# An antibody interface on an HPr domain

A serine flanked by two acidic residues marks this site, at the point where a loop runs into a helix. The target is an HPr domain-containing protein from Lachnospiraceae, possibly represented by just one domain, and the binder is an antibody Fv. All structures and outcomes here come from prediction, and no affinity has been measured.

Target sequence: METVKISIPDSEAVNDFVNKTSSFSFDLNLGRGSRIVDAKSFLGVLFLGIGNVCDLSAPKEYMHLVEEKLGEYVVKSASKAS

Starting design: VH: QVQLKESGPGLVAPSQSLSITCTVSGFSLTSYDVNWVRQPPGKGLEWLGMIFGFGITAYNSALKSRLSISKDNSKSQVFLKMNSLHTDDTARYYCARTFRASLDYWGQGTTLTVSS VL: DIQMTQSPASLSASVGETVTITCRASGNIYGLLAWYQQKQGKSPQLLVYYTDKLADGVPSRFSGSGSGTQYSLKINSLQPEDFGSYYCQHKYDPLLTFGGGTKLEIK

The two are predicted to dock like this:
């Protein structure tokens, strides 16, 4: 599992994000601190994710699909390692 | 075509309450968030608060005790209420729609004057 | 809470010049920064969102850049219609904060 930082900044973005994550055949998790939800769960994304910078976790072999489909939501840190 | 329009009382006495209505068209209030922003004469922009599509609200911490934001989805209306008005609450009040951490559509604003 | 420091507060420039307006955040805002133009007596208009993405209909002479805590709006080859006030804004959920503004005046 690898992680990428994302922002889902508004209500319309939550709808779009969940529609896209629901199209993946692999598991995705959304985390903030010690809290983790299914990134395909509308209510989980709404209550944990909306308006926050969160960690999106997916299998390493599928991370390129995550960045392709969800690239709009991927944020860049000032101190990013890659 | 997305539109927002504010309507309010124009002139209010100090210590009274403000009620401003934002009427929207071209989008659903269940899908989009709406913000309130004010601008005192000759000064900059100040965010007051917002209501999410799902009805959760958030407020500027400095004003939270005096503010209430609500909406009626079926009427396409968002409401701002502010209690205990001061003369320095005199400003132009805007409603604006959230898009991707920004405010993409704004109303024309309505002027509130707080004066004896 | 994140504070935004916008500079300069005012700027005089001639048509055809290139100007840069800067915005500094008190903490990392992850590129969640927008720029607005406000002409006298008008509502603000969105210019840039997500640091560097132009809003629909905004001329390409406007560009945004930055990361972390430091962000800039650049206006190449100023036109007469570009004079007015400019504001940066970030959204750090749920809070939304504007910079203090920059008044851009004709020299």
């Amino acid at each position: 599992m690898e992680t990428v930082k994302i922002s889902i900044p508004d209500s319309e973005a939550v709808n779009d994000f969940v529609n896209k994550t629901s199209s993946f055949s692999f598991d995705l998790n959304l985390g903030r601190g010690s809290r983790i939800v299914d990134a395909k769960s509308f209510l989980g994304v709404l209550f944990l994710g909306i308006g926050n910078v969160c960690d999106l976790s997916a299998p390493k072999e599928y991370m390129h699909l995550v960045e392709e489909k969800l690239g709009e939501y991927v944020v860049k840190s000032a101190s990013k390692a890659s | 075509q997305v539109q927002l329009k504010e309507s309010g009382p124009g002139l209010v006495a100090p210590s009274q309450s403000l009620s401003i209505t934002c009427t929207v068209s071209g989008f659903s209030l269940t899908s989009y968030d709406v913000n309130w922003v004010r601008q005192p004469p000759g000064k900059g922009l100040e965010w007051l608060g917002m209501i999410f599509g799902f009805g959760i609200t958030a407020y500027n911490s400095a004003l939270k005790s005096r503010l209430s934001i609500s909406k009626d989805n079926s009427k396409s209306q968002v409401f701002l209420k502010m209690n205990s008005l001061h003369t320095d609450d005199t400003a132009r009040y805007y409603c604006a729609r959230t898009f991707r951490a920004s405010l993409d559509y704004w109303g024309q604003g309505t002027t509130l004057t707080v004066s004896s | 809470d994140i504070q935004m420091t916008q500079s300069p507060a005012s700027l005089s420039a001639s048509v055809g010049e290139t100007v840069t307006i800067t915005c500094r955040a008190s903490g990392n805002i992850y590129g969640l920064l927008a720029w607005y133009q406000q002409k006298q007596g008008k509502s603000p208009q969105l210019l840039v969102y997500y640091t560097d993405k132009l809003a629909d209909g905004v001329p390409s002479r406007f560009s945004g850049s930055g990361s972390g805590t430091q962000y800039s709006l650049k206006i190449n080859s100023l036109q007469p219609e570009d004079f007015g006030s400019y504001y940066c804004q970030h959204k750090y959920d749920p809070l939304l904060t504007f910079g203090g503004g920059t008044k851009l005046e004709i020299k």

Binder residues carry H: for the heavy chain or L: for the light chain, and target residues have no prefix. Numbering runs sequentially along each chain, without an antibody numbering scheme.

The serine is Ser11, between Asp10 and Glu12. In the starting model it hydrogen-bonds to H:Asp33 and the backbone of H:Gly53. CDR-H2 covers a hydrophobic patch formed by Phe42, Leu46, Phe47 and Ile50, while the light chain meets strand residues including Ser7, Gly51 and Val53. Each step edits the best design so far and is compared with it.

## The acidic cluster, the strands and the hydrophobic patch

Step 1, H:I56S + H:R100I, underperforms in silico by a wide margin. H:Ile56 in CDR-H2 originally rests against Phe47. H:Arg100 in CDR-H3 forms salt bridges with Asp10, Glu12 and Glu72, and its backbone hydrogen-bonds to Asp10. The variant cannot be placed confidently, so its contacts are unknown. Serine offers little hydrophobic surface and isoleucine has no charge, so either edit could be responsible. Both are discarded.

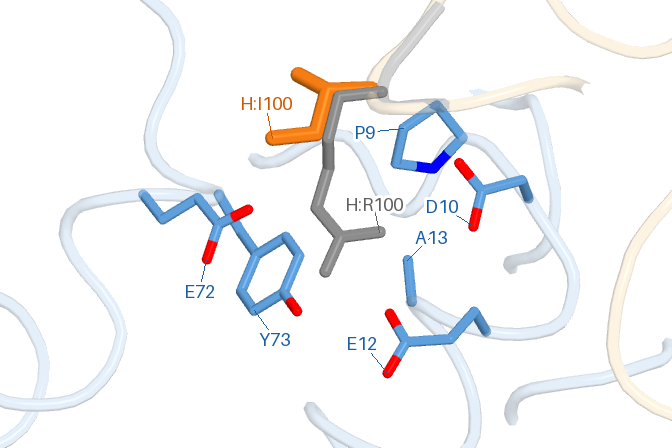
H:R100I laid onto the earlier design's pose near Asp10, Glu12 and Glu72, with the old side chain gray, the new one orange and target residues blue, as in all close-ups. Each close-up shows one of several predicted models, with close polar atoms joined by dashes; some don't hold up in repeat predictions, and the text doesn't count them.

Step 2 makes L:L32R in CDR-L1, and the design underperforms in silico. The leucine lies against Ser7, whereas the arginine variant has no reliable placement. A long, charged side chain may fit poorly where a compact, nonpolar one meets the strand. Leucine stays.

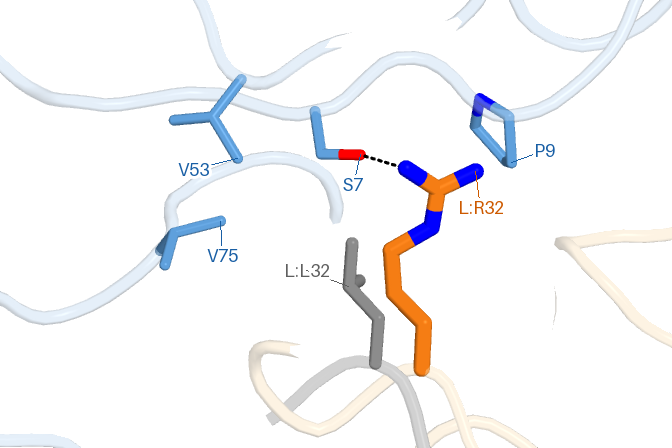
L:L32R with Ser7, Pro9, Val53 and Val75.

In step 3, H:F52Y outperforms the starting design in silico. Both rings sit against Ile50, and elsewhere H:Arg100 stops pressing against Glu72. Tyrosine preserves the aromatic surface that suits an isoleucine neighbour, but its hydroxyl makes no new hydrogen bond to the target, so the contacts leave the gain unexplained. The edit is carried forward.

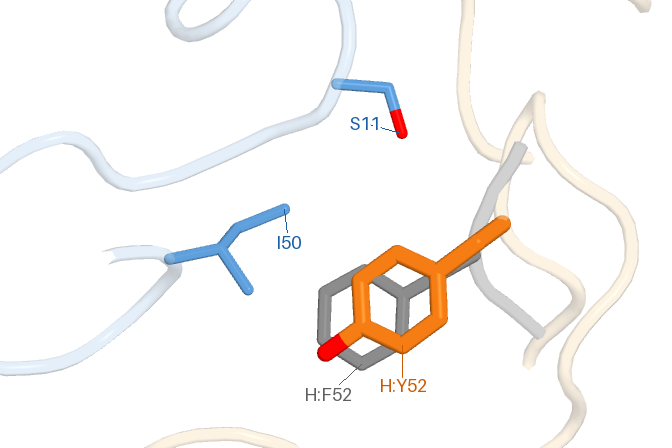
H:F52Y with Ser11 and Ile50.

## Ser11 and its surroundings

With H:D33T + H:F54M, step 4 underperforms heavily in silico. Before the edits, H:Asp33 in CDR-H1 touches Asp10 and hydrogen-bonds to both the side chain and backbone of Ser11, while H:Phe54 in CDR-H2 leans on Leu46. Afterwards no trustworthy pose emerges. Threonine cannot reproduce a carboxylate's hydrogen-bonding geometry, and methionine replaces a rigid ring with a flexible chain. Their effects cannot be separated, and neither is kept.

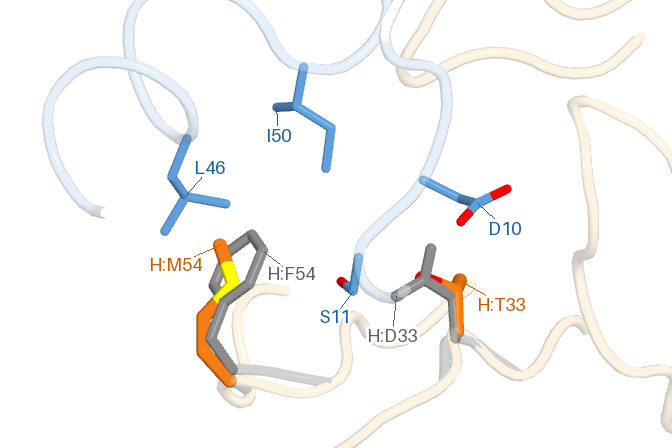
H:D33T + H:F54M laid onto the earlier design's pose, with Asp10, Ser11, Leu46 and Ile50.

Step 5 tries H:R100K, which also underperforms in silico by a large margin. In the best design so far, the arginine pairs with Asp10, Glu12 and Glu72, touches Ala13 and hydrogen-bonds to Tyr73. The lysine variant's position on the target is uncertain. Since the charge is preserved, the likely difference is arginine's broad guanidinium group, which can serve several partners at once. That reading also fits step 1, and arginine is retained.

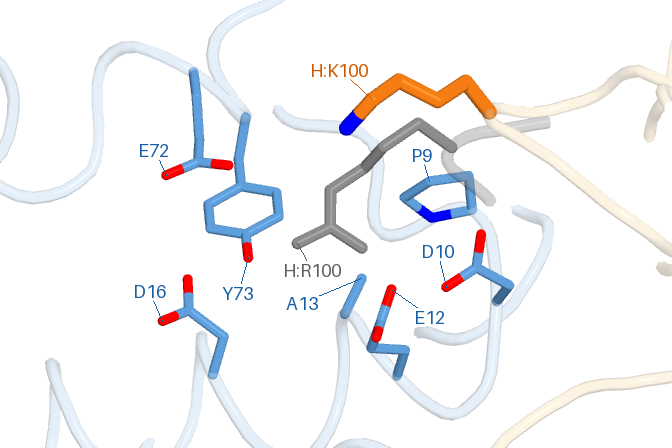
H:R100K with Asp10, Glu12, Asp16, Glu72 and Tyr73 among the surrounding target residues.

Step 6 combines H:F54Y + L:P94N and outperforms the best design so far in silico. Where H:Phe54 touched Leu46, the tyrosine also reaches Ser11 and Phe42. In CDR-L3, L:Pro94 had no lasting target contact, but the asparagine hydrogen-bonds to the backbone of Ile50 and makes a backbone-to-backbone bond with Gly51. Unlike proline, asparagine has both a backbone NH and a side-chain amide to offer an exposed main chain.

Elsewhere, H:Tyr32 gains a hydrogen bond to Glu12 and L:Lys91 gains one to the Pro9 backbone. H:Arg100 loses its salt bridges to Asp10 and Glu12 and its contact with Ala13, so those interactions are not required in every design. This step alone cannot divide the credit between the edits, and both go forward.

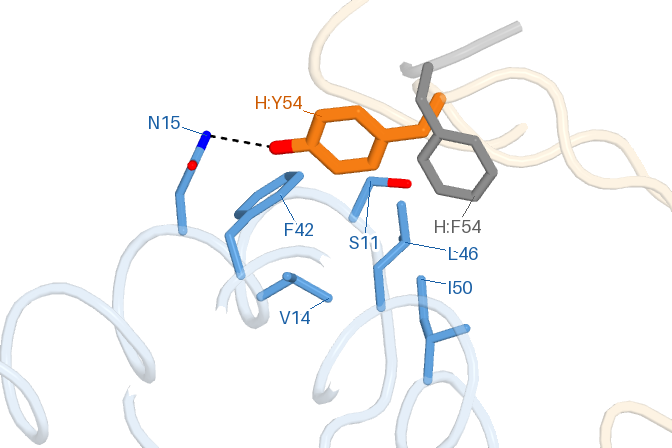
H:F54Y with Ser11, Phe42, Leu46 and nearby target residues.

For H:D33L + L:K91R, step 7, the result is a large underperformance in silico. The aspartate had been bonding to Ser11, and the CDR-L3 lysine to the Pro9 backbone. The variant yields no dependable model of the complex. Leucine's side chain cannot hydrogen-bond, and arginine may crowd the space that lysine occupies. Together with step 4, this suggests that H:Asp33 matters, although it is never edited alone. Both edits are dropped.

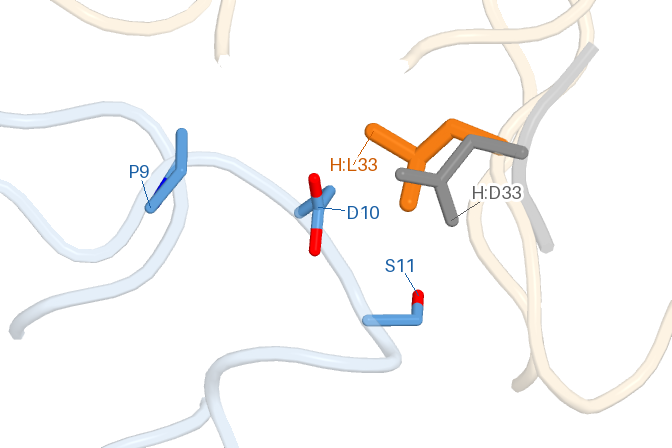
H:D33L laid onto the earlier design's pose, with Pro9, Asp10 and Ser11.

## The Pro9–Glu12 stretch and CDR-L2

Step 8, H:T98S in CDR-H3, performs about the same in silico. Threonine only grazes Pro9 and Asp10, and serine grazes Asp10. The missing methyl group apparently contributes little, and the best design so far keeps threonine.

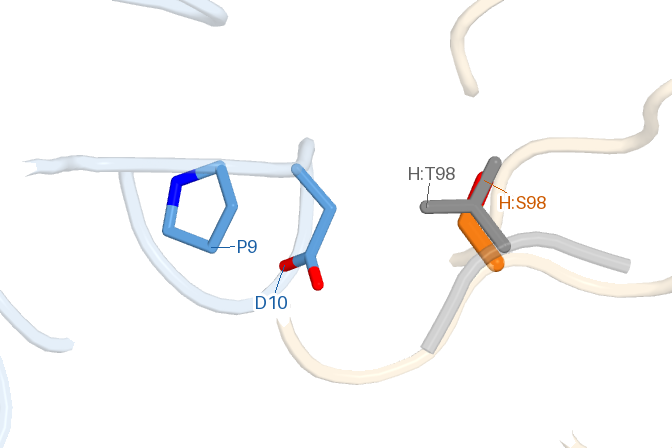
H:T98S with Pro9 and Asp10.

L:T51A, in step 9, likewise leaves performance essentially unchanged in silico. Neither residue at this CDR-L2 position holds a contact with the target, which probably explains the indifference. The edit is not adopted.

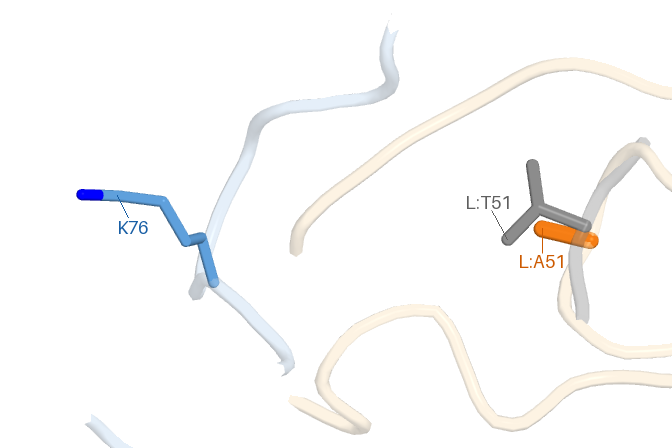
L:T51A with Lys76.

Step 10 introduces H:T98K and underperforms sharply in silico. In place of threonine's faint contacts, lysine makes a salt bridge with Asp10 and a hydrogen bond to the Pro9 backbone. Its neighbours change too: H:Phe99 meets Glu12, and H:Ala101 contacts Pro9 and Asp10. Meanwhile, the bonds from H:Tyr32 to Glu12 and from L:Lys91 to Pro9 disappear.

One inference is that this position accommodates small residues, while a long one forces CDR-H3 into a less favorable arrangement. An attractive new salt bridge does not guarantee a better design, and this lysine is discarded.

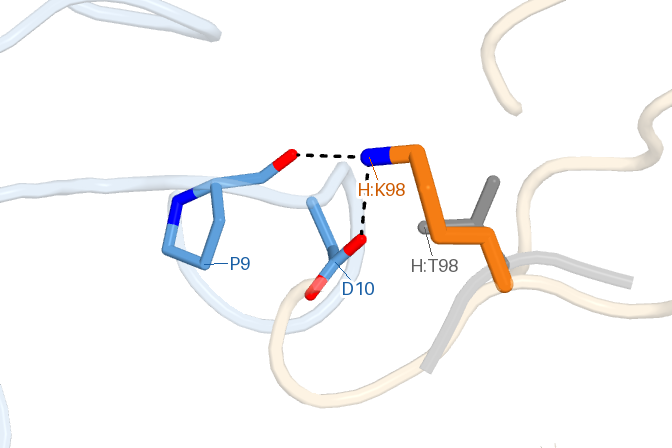
H:T98K with Pro9 and Asp10.

In step 11, H:Y32K + H:T98S outperforms the best design so far in silico. H:Tyr32 in CDR-H1 lay against Glu12 and hydrogen-bonded to it. Lysine keeps the side-by-side contact and forms a salt bridge, while H:Ser98 makes no persistent target contact. Because H:T98S alone was neutral in step 8, the gain probably comes from matching the charge of Glu12 at position 32. Both edits are carried forward.

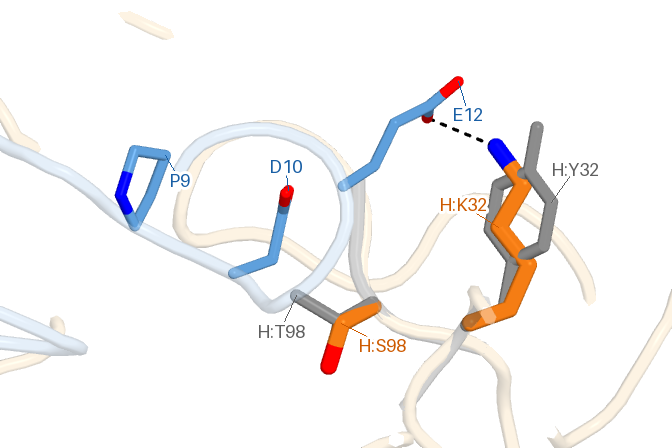
H:Y32K + H:T98S with Pro9, Asp10 and Glu12.

## The light-chain loops and the heavy-chain rim

Step 12, L:Y30L + L:Y50F, underperforms in silico. L:Tyr30 in CDR-L1 spans Lys5, Val53 and Val75, whereas leucine reaches only the valines. In CDR-L2, L:Tyr50 brushes Pro9, and phenylalanine loses even that. Reduced coverage of the strand surface is a plausible cause, but the paired edits prevent a firm attribution. Both tyrosines stay.

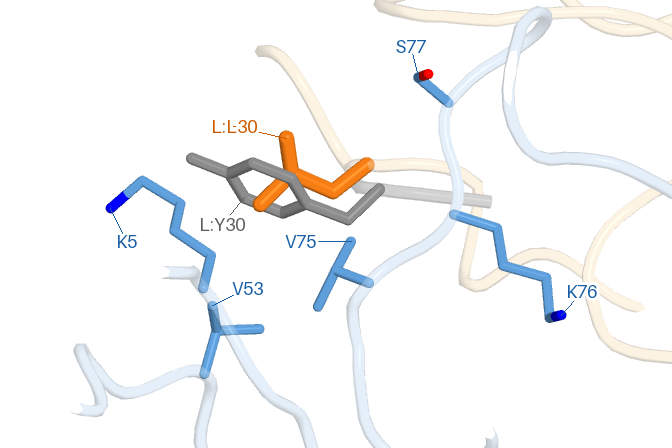
L:Y30L with Lys5, Val53, Val75, Lys76 and Ser77.

With H:S31K, step 13 comes out level in silico. Serine and lysine at this CDR-H1 position both make only glancing contact with Ser11 and Glu12. Unlike its neighbour at position 32, this lysine forms no salt bridge, which suggests that a charge needs precise placement to help. Serine remains.

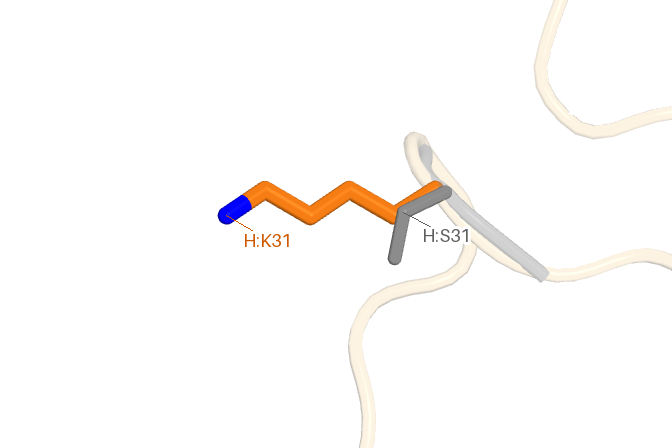
H:S31K, with no target residue close enough to be drawn.

Step 14 makes the reversion H:Y54F and performs comparably in silico. Phenylalanine keeps the contacts with Ser11, Phe42 and Leu46 and adds Val14. The ring thus seems sufficient without the hydroxyl, which points to L:P94N as the likelier source of the gain in step 6. The best design so far retains tyrosine.

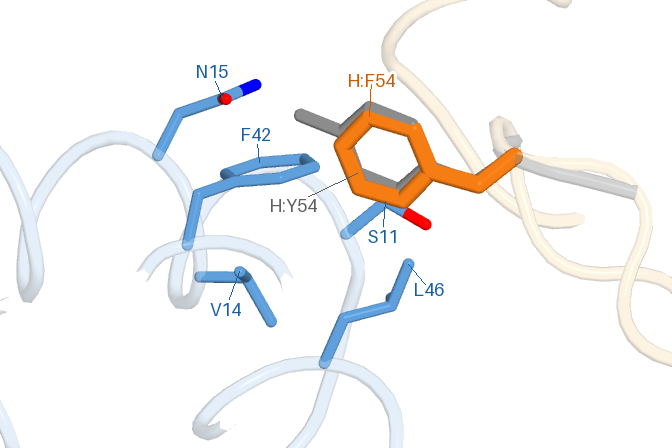
H:Y54F with Ser11, Val14, Asn15, Phe42 and Leu46.

L:Y92V, in step 15, outperforms the best design so far in silico. The CDR-L3 tyrosine had no consistent target contact, valine only skims Gly51, and L:Lys91 loses its bond to Pro9. These contacts do not account for the improvement. A smaller, β-branched residue might help the loop settle, but that is conjecture. Valine is kept.

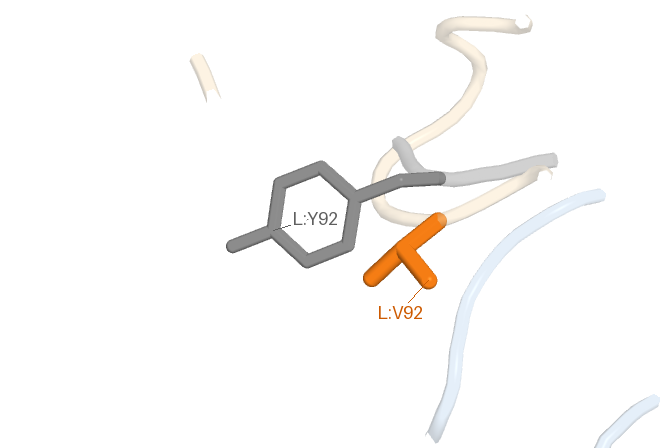
L:Y92V, with no target residue near enough to be drawn.

Step 16, L:D52S, makes no appreciable difference in silico. Neither aspartate nor serine at this CDR-L2 position engages the target steadily, although L:Tyr30 picks up a contact with Ser77. The charge here seems unimportant, and the edit is not adopted.

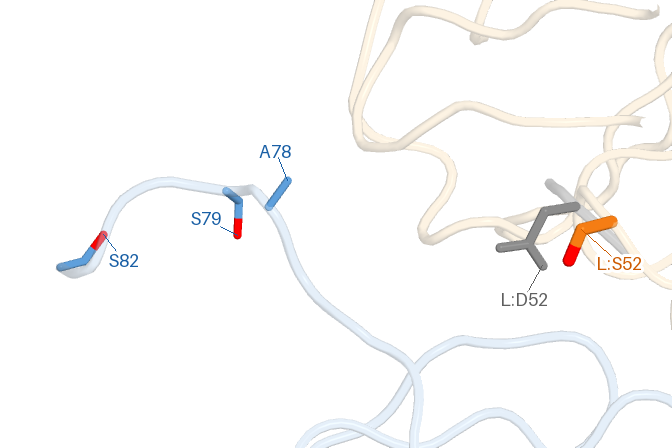
L:D52S with Ala78, Ser79 and Ser82.

## The whole interface

The best design overall comes from step 15 and carries H:Y32K + H:F52Y + H:F54Y + H:T98S + L:Y92V + L:P94N. It far outperforms the starting design in silico, and its interface is predicted with confidence.

Final design: VH: QVQLKESGPGLVAPSQSLSITCTVSGFSLTSKDVNWVRQPPGKGLEWLGMIYGYGITAYNSALKSRLSISKDNSKSQVFLKMNSLHTDDTARYYCARSFRASLDYWGQGTTLTVSS VL: DIQMTQSPASLSASVGETVTITCRASGNIYGLLAWYQQKQGKSPQLLVYYTDKLADGVPSRFSGSGSGTQYSLKINSLQPEDFGSYYCQHKVDNLLTFGGGTKLEIK

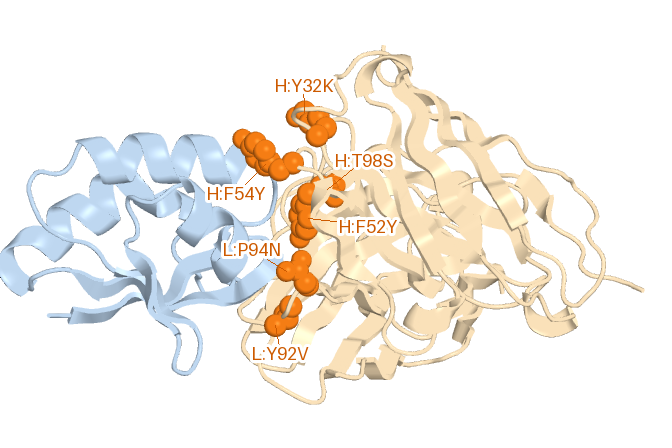
The final complex, with the target pale blue, the binder pale orange and side chains that differ from the start shown as orange spheres.

Around Ser11, the predictions favor precisely placed polar groups. H:Asp33 and the H:Gly53 backbone hydrogen-bond to the serine, even though the aspartate lies near the like-charged Asp10, and H:Lys32 pairs with Glu12. On the hydrophobic patch, they favor aromatic rings at H:52 and H:54, with tyrosine preferred at H:52 and either tyrosine or phenylalanine at H:54. The nonpolar H:Ile56 completes the cover over Leu46 and Phe47.

On the light-chain side, the favored design offers the hydrogen-bonding L:Asn94 to the Ile50–Gly51 backbone, with valine nearby at L:92. It lays the broad ring of L:Tyr30 across Lys5, Val53 and Val75, and sets the compact L:Leu32 against Ser7.

The predictions argue against adding positive charge simply because the site is acidic: lysine is neutral at H:31 and strongly disfavored at H:98, where a small residue suits. They also disfavor arginine at L:32 and, less directly, replacing H:Asp33. Keeping H:Arg100 is the cautious choice, since lysine fared much worse there in an earlier design, although the arginine is not among the final interface contacts.